Student: Which surface does this antibody Fv cover on its target, an HTH hxlR-type domain-containing protein from Eubacteriales?

Target: MADIKIKKDHCPLILTHSLIGGKWKLKILWHILQGDNRFSELKKEIPGISEKVLYSNLKELEDARLLYREVIKEKKPSVIRYRLSEEGVEVRALIDAAHRFANRYAKKHIHTKK

Starting design: VH: QVQLQQSGADLVRPGASVKLSCTASGFNLLYFDTHWVKQRPEQGLEWIGRINPETGRTKYAPKFQDKATLTADTSSNTAYLQLSSLTSEDTAVYYCGRLLPRDSWGQGTTLTVSS VL: DIVMTQSQKLMSTSVGDRVSITCKASQIVGFNVAWYQQKPGQSPKPLIYLLSSRQTGVPDRFTGSGSGTDFTLTINNVQSDDLADYFCLQIDGSKLTFGAGTKLELK

This is the structural model for those sequences.
Amino acid sequence: MADIKIKKDHCPLILTHSLIGGKWKLKILWHILQGDNRFSELKKEIPGISEKVLYSNLKELEDARLLYREVIKEKKPSVIRYRLSEEGVEVRALIDAAHRFANRYAKKHIHTKK
Amino acid sequence: QVQLQQSGADLVRPGASVKLSCTASGFNLLYFDTHWVKQRPEQGLEWIGRINPETGRTKYAPKFQDKATLTADTSSNTAYLQLSSLTSEDTAVYYCGRLLPRDSWGQGTTLTVSS
Amino acid sequence: DIVMTQSQKLMSTSVGDRVSITCKASQIVGFNVAWYQQKPGQSPKPLIYLLSSRQTGVPDRFTGSGSGTDFTLTINNVQSDDLADYFCLQIDGSKLTFGAGTKLELK
């Protein structure tokens, strides 16, 4: 079996960052959780993301085995959906925690000052 | 704590329009899609549509394409459902909801359309 | 559009029983299936999201399962508080659809 491109590291925080870190990955997973599972839909629902950046982040998430591609119909044009793996579904709990933390942090430090 | 507070019951005449509100507390509406659901008396749940307040983008069930208009005012942390050309078929309870990461639903708004 | 069919509109049971409520999709859907409980005069209460994950505060006796087009909500050791309507929901794509519901009542 081919190795995942991410370094085999036992530190759970470093591993987590390697899998879902960066500007876009949690937001992409967030929208897939909400049913926006086609490339064109994700591009429209995520402000400021370019096609190139969306594509590379989806590939990295797929390489991390958090999502996979499914060809729904092989007619033209092909319908491709991004679906969460069992591991990808577990990221929902992290997104929960991130929203709570960031909301509390922003209320204290961002909303009231620069 | 996460809450969605909906506007009170409304009684309107056929042919009118109505705008139902859904105010969020405990979270910033900007970053969560708001969903709207219709439930007629003794019937099931019908999904009306959703709005992404970050982009203003909306999606509707086909049945509601020409009936419903979803908007959001992020400065007041409030989402709106506007229903037009009301008929007796629009008499229902309307719920707003946030589905993920944790589901939260408003208490419902009863709309009665009567001549 | 994806149609979600709950073939049993009404199911009768006894306290302590094991009940399986089914929902069939008109096409293959992934993990994006949810289940809701509703009692008269109340908002829908979320039970299960993403096929099999319990919402916070939902007892272990509620389990979601299935794959492809066939989905099941199983209630083990039914309690009187579980007598309600149950709806499935698909979230696989930009537009959502509910099943018509299954009412669970006492024999």

Tutor: It covers a largely helical face, with nonpolar patches at W30, L33 and V89, an acidic cluster of D36, E41 and E45, and basic residues including K27, R83 and R92. Binder residues carry H: or L: for heavy or light chain, and target residues have no prefix. Numbering is sequential along each chain. All structures and shifts in binding here come from computation, not measurement.

Student: H:E54 forms a salt bridge with K27 and rests against P47. What does H:E54D do?

Tutor: Computed binding falls sharply, and the complex has no reliable pose. Aspartate keeps the charge but is one carbon shorter, so reaching K27 probably matters.

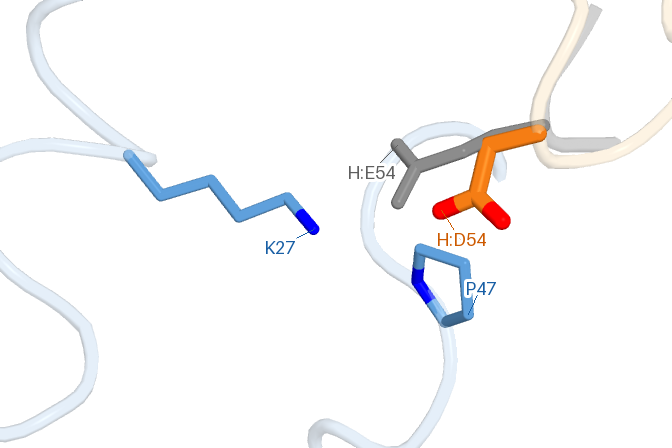
H:E54D near K27 and P47, with the old side chain gray, the new one orange and target residues blue. Here and below, any dashes link polar atoms that lie close in one sampled model; some don't hold up in repeat predictions, and the text doesn't count them.

Student: L:F31 lies against E86 and V89, while L:S94 grazes G35 and E41. What about L:F31Y + L:S94G?

Tutor: The modelled interaction is about as strong, so the parent, our best design so far, stays. The tyrosine shifts to R83 and L84, hydrogen bonding to the L84 backbone, and the glycine makes a backbone bond with G35. L:L50 loses V89, so gains and losses may cancel.

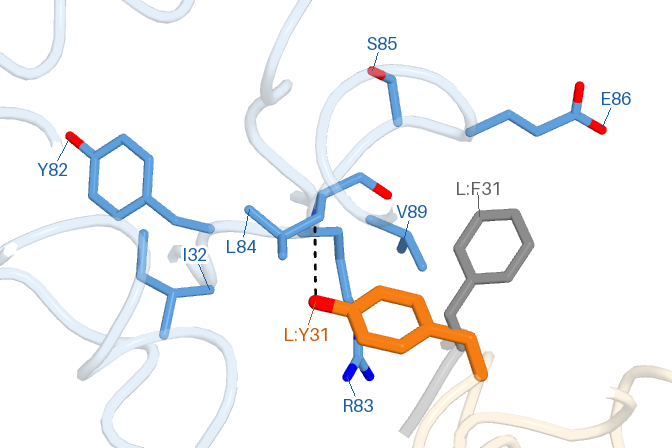
L:F31Y with R83, L84, E86 and V89.

Student: H:N52 hydrogen bonds to both the backbone and side chain of E45. How does H:N52V fare?

Tutor: Computed binding goes far down, with no dependable placement of the binder. A valine side chain can make neither bond, which likely explains the loss.

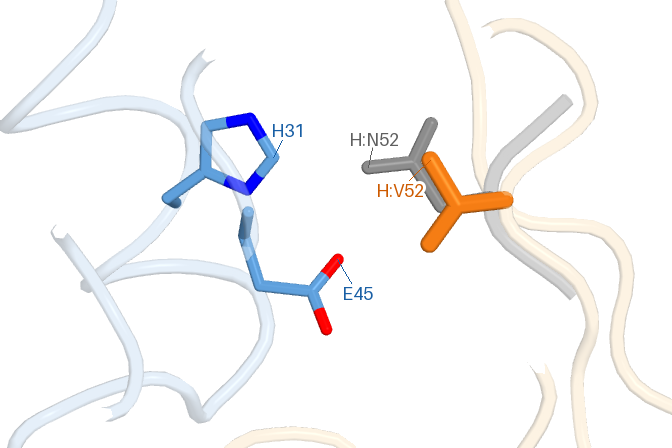
H:N52V overlaid on the parent's pose, near H31 and E45.

Student: H:D33 sits near D36 and E45, which share its charge. And with H:D33E?

Tutor: Computed binding hardly moves. Glutamate contacts Q34 and bonds to it through its own backbone, but the charge repulsion presumably persists.

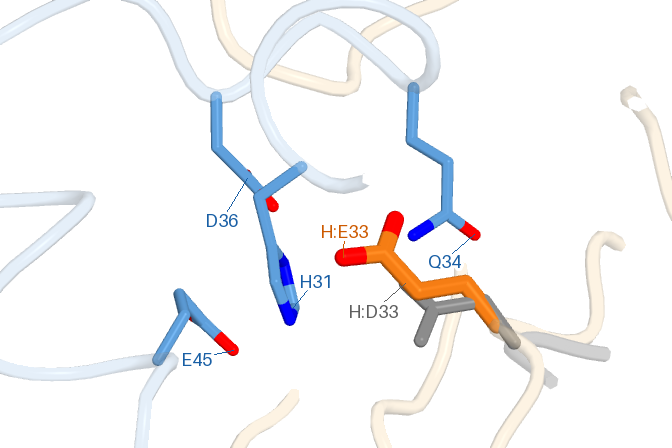
H:D33E among H31, Q34, D36 and E45.

Student: H:F32 presses against W30 and H99, and L:G30 brushes R83. What comes of H:F32M + L:G30L?

Tutor: The modelled interaction gets much weaker. Methionine keeps both partners and leucine settles against R83, so the contacts don't explain it. Losing a flat ring or a flexible glycine could be responsible.

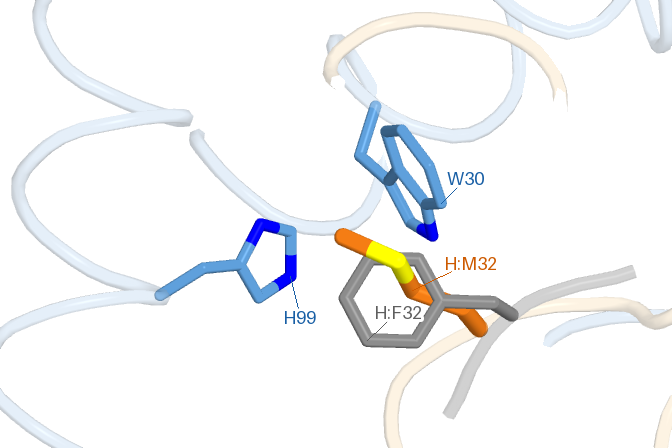
H:F32M beside W30 and H99.

Student: In CDR-H3, H:P101 touches W30 and D96, and its backbone bonds to R92. L:S53 has no lasting contact. What about H:P101Y + L:S53V?

Tutor: Computed binding goes down. Tyrosine keeps W30 and D96 but loses the bond to R92, which the valine only skims. Proline may hold the loop in shape for that bond, though either mutation could be at fault.

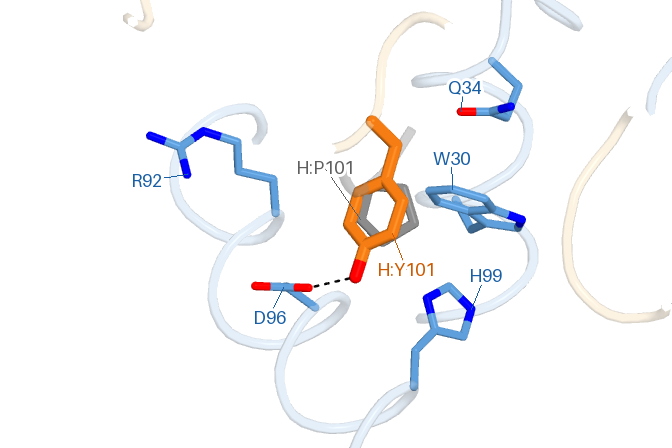
H:P101Y with W30, R92 and D96.

Student: H:Y31 only grazes W30. What happens with H:Y31R?

Tutor: There is a large drop in computed binding. Arginine lightly brushes W30, H99 and N103, while L:V29 gains a backbone bond to R83 and L:L50 loses R92. These small changes leave the size of the drop unexplained.

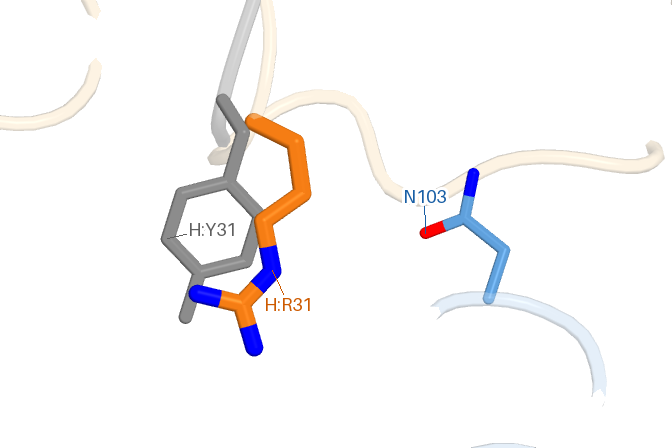
H:Y31R near N103.

Student: H:R57 forms salt bridges with E41 and E45 and lies against the positive K44. What does H:R57E do?

Tutor: The modelled interaction becomes far weaker, and no trustworthy pose emerges. Reversing the charge probably turns attraction to those glutamates into repulsion.

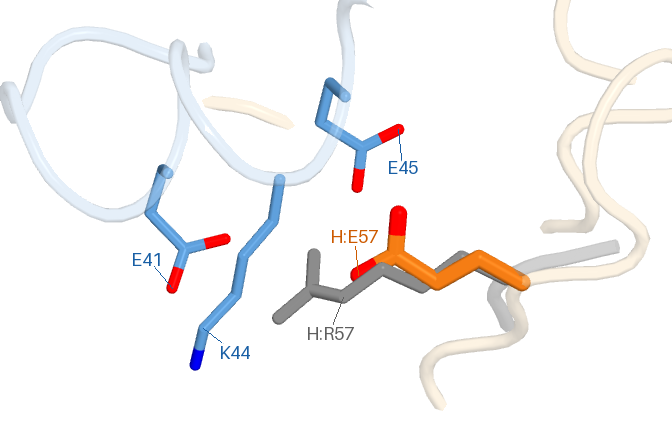
H:R57E overlaid on the parent's pose, with E41, K44 and E45.

Student: Back at H:F32, against W30 and H99, how does H:F32H do?

Tutor: Computed binding holds roughly steady. Histidine meets both partners, suggesting that a more polar ring can serve here.

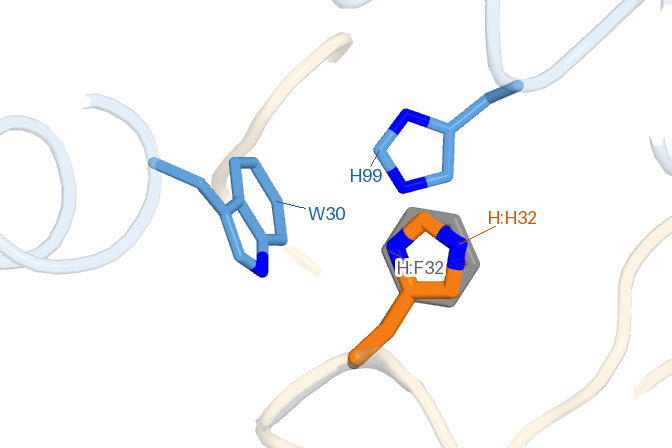
H:F32H beside W30 and H99.

Student: H:T55 rests on P47, near where H:R57 meets E41, K44 and E45. What about H:T55Y + H:R57L?

Tutor: Computed binding drops steeply, leaving the pose uncertain. Tyrosine may crowd P47, or leucine may suit the charged surface poorly, but their effects can't be separated.

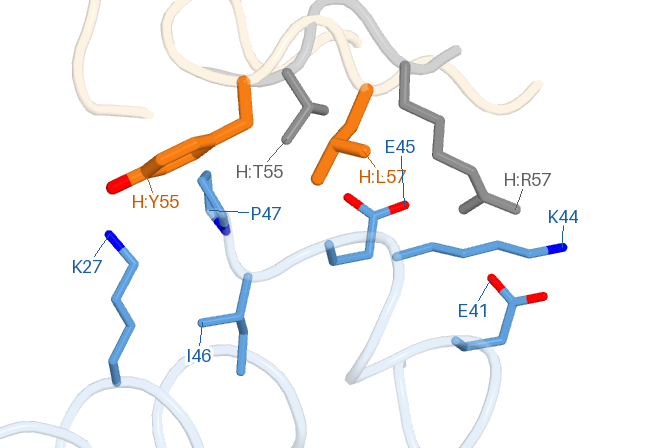
H:T55Y + H:R57L overlaid on the parent's pose, near E41, K44, E45 and P47.

Student: And H:R57Y alone, replacing the arginine that pairs with E41 and E45?

Tutor: The modelled interaction is essentially unchanged in strength. Tyrosine lies along K44 and E45, and H:D33 gains contact with Q34. Packing and relief from repulsion by K44 may offset the lost salt bridges, so a positive charge seems optional.

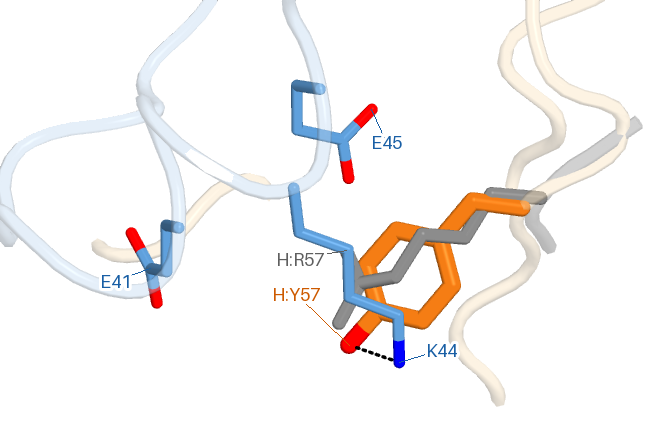
H:R57Y with E41, K44 and E45.

Student: What does H:T55D do, where threonine leans on P47?

Tutor: It sends computed binding far down, with no convincing pose. Another negative charge near E45 is a plausible cause.

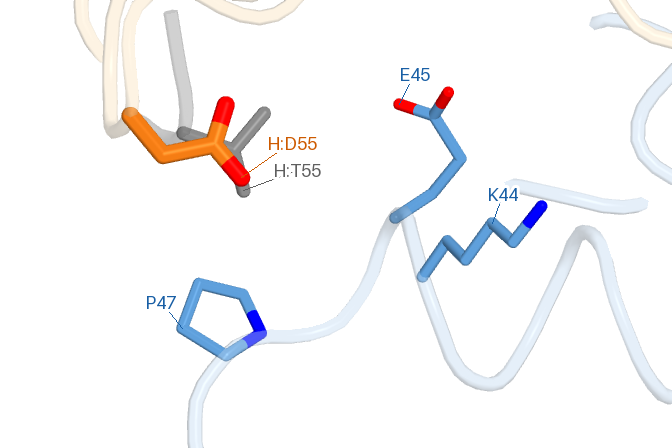
H:T55D overlaid on the parent's pose, near K44, E45 and P47.

Student: H:N28 just reaches N103. How about H:N28D?

Tutor: Computed binding stays level, and the starting design remains the parent. Aspartate only grazes N103 and K113, probably too peripheral to matter.

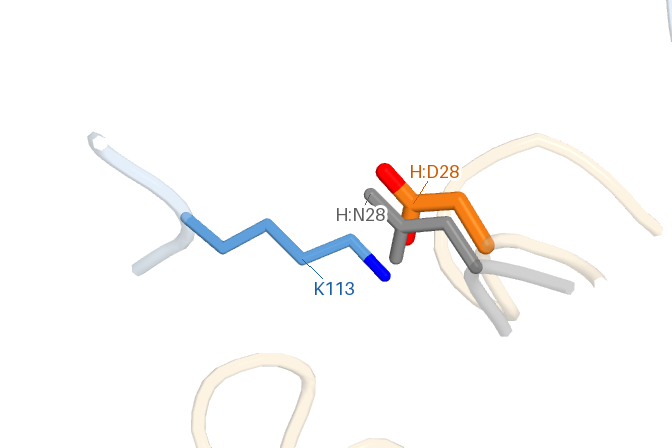
H:N28D near K113.

Student: H:R57 has its salt bridges to E41 and E45, while L:I91 skims Q34 and G35. What follows from H:R57N + L:I91F?

Tutor: The modelled interaction gets stronger, and this design becomes the parent. Asparagine touches K44 and hydrogen bonds to its backbone, while phenylalanine sits against Q34. Less repulsion at K44 and fuller packing may both help, but neither mutation appears alone to settle that.

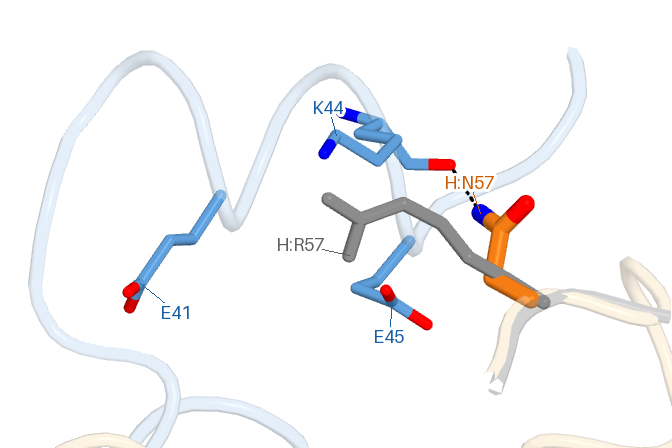
H:R57N with E41, K44 and E45.

Student: In this parent, H:D33 bonds to Q34 through its backbone and remains near D36. What does H:D33Y do?

Tutor: Computed binding goes up, so the mutation is kept. Tyrosine hydrogen bonds to H31 and D36 and fits against both, as well as Q34. H:T55 gains a bond to E45, although H:L100 loses Q34, and L:N32 and L:S94 lose bonds to the target's backbone. Unlike glutamate, tyrosine removes the negative charge, likely turning a repelling neighbour into a partner.

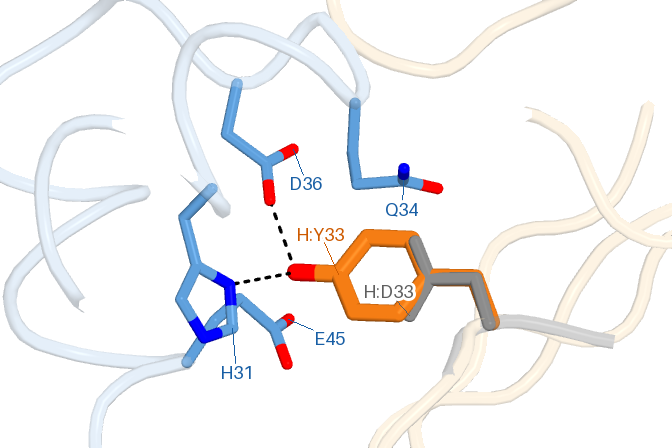
H:D33Y among H31, Q34, D36 and E45.

Student: H:L100 now contacts W30 and L33. What about H:L100A?

Tutor: Little changes in computed binding, and the parent stays. Alanine keeps L33 but loses W30, which H:F32 and H:P101 perhaps cover well enough.

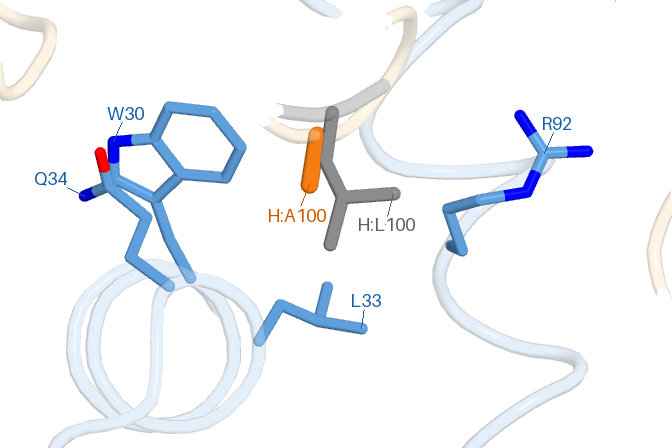
H:L100A with W30, L33, Q34 and R92.

Student: Which design is best overall?

Tutor: The one carrying H:D33Y + H:R57N + L:I91F. Its modelled interaction is far stronger than the starting design's, and its interface is predicted with confidence.

Final design: VH: QVQLQQSGADLVRPGASVKLSCTASGFNLLYFYTHWVKQRPEQGLEWIGRINPETGNTKYAPKFQDKATLTADTSSNTAYLQLSSLTSEDTAVYYCGRLLPRDSWGQGTTLTVSS VL: DIVMTQSQKLMSTSVGDRVSITCKASQIVGFNVAWYQQKPGQSPKPLIYLLSSRQTGVPDRFTGSGSGTDFTLTINNVQSDDLADYFCLQFDGSKLTFGAGTKLELK

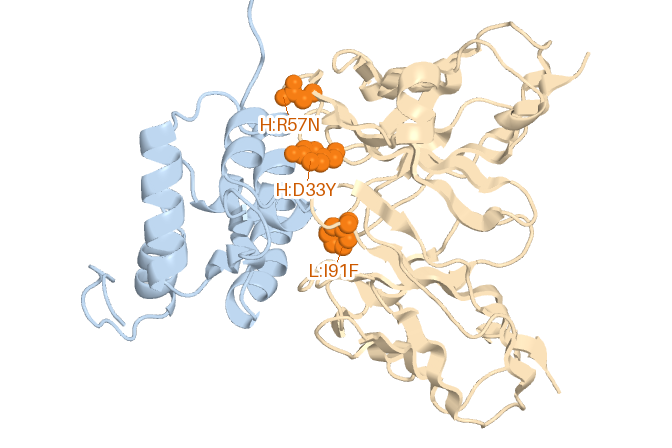
The final complex, with the target pale blue, the binder pale orange and the mutated side chains as orange spheres.

Student: So what does this target want from a binder?

Tutor: Around the acidic cluster, the predictions favor neutral hydrogen bonders at H:Y33, H:N52, H:T55 and H:N57, with H:R50 and H:K59 supplying salt bridges. H:E54 appears to need its full length to reach K27.

Around W30, they favor keeping H:Y31, a ring at H:F32 and probably H:P101, while H:L100 can shrink. In the light chain, L:F91 covers Q34, and L:F31, L:Y49 and L:L50 cover the patch around V89 and R92. L:D92 pairs with R81 and R83, and H:R102 with D96, though no mutation probes those bridges.

The predictions argue against acidic side chains at heavy positions 33, 55 and 57, against arginine in place of H:Y31, and against trading the hydrogen bonds of H:N52 for a nonpolar side chain.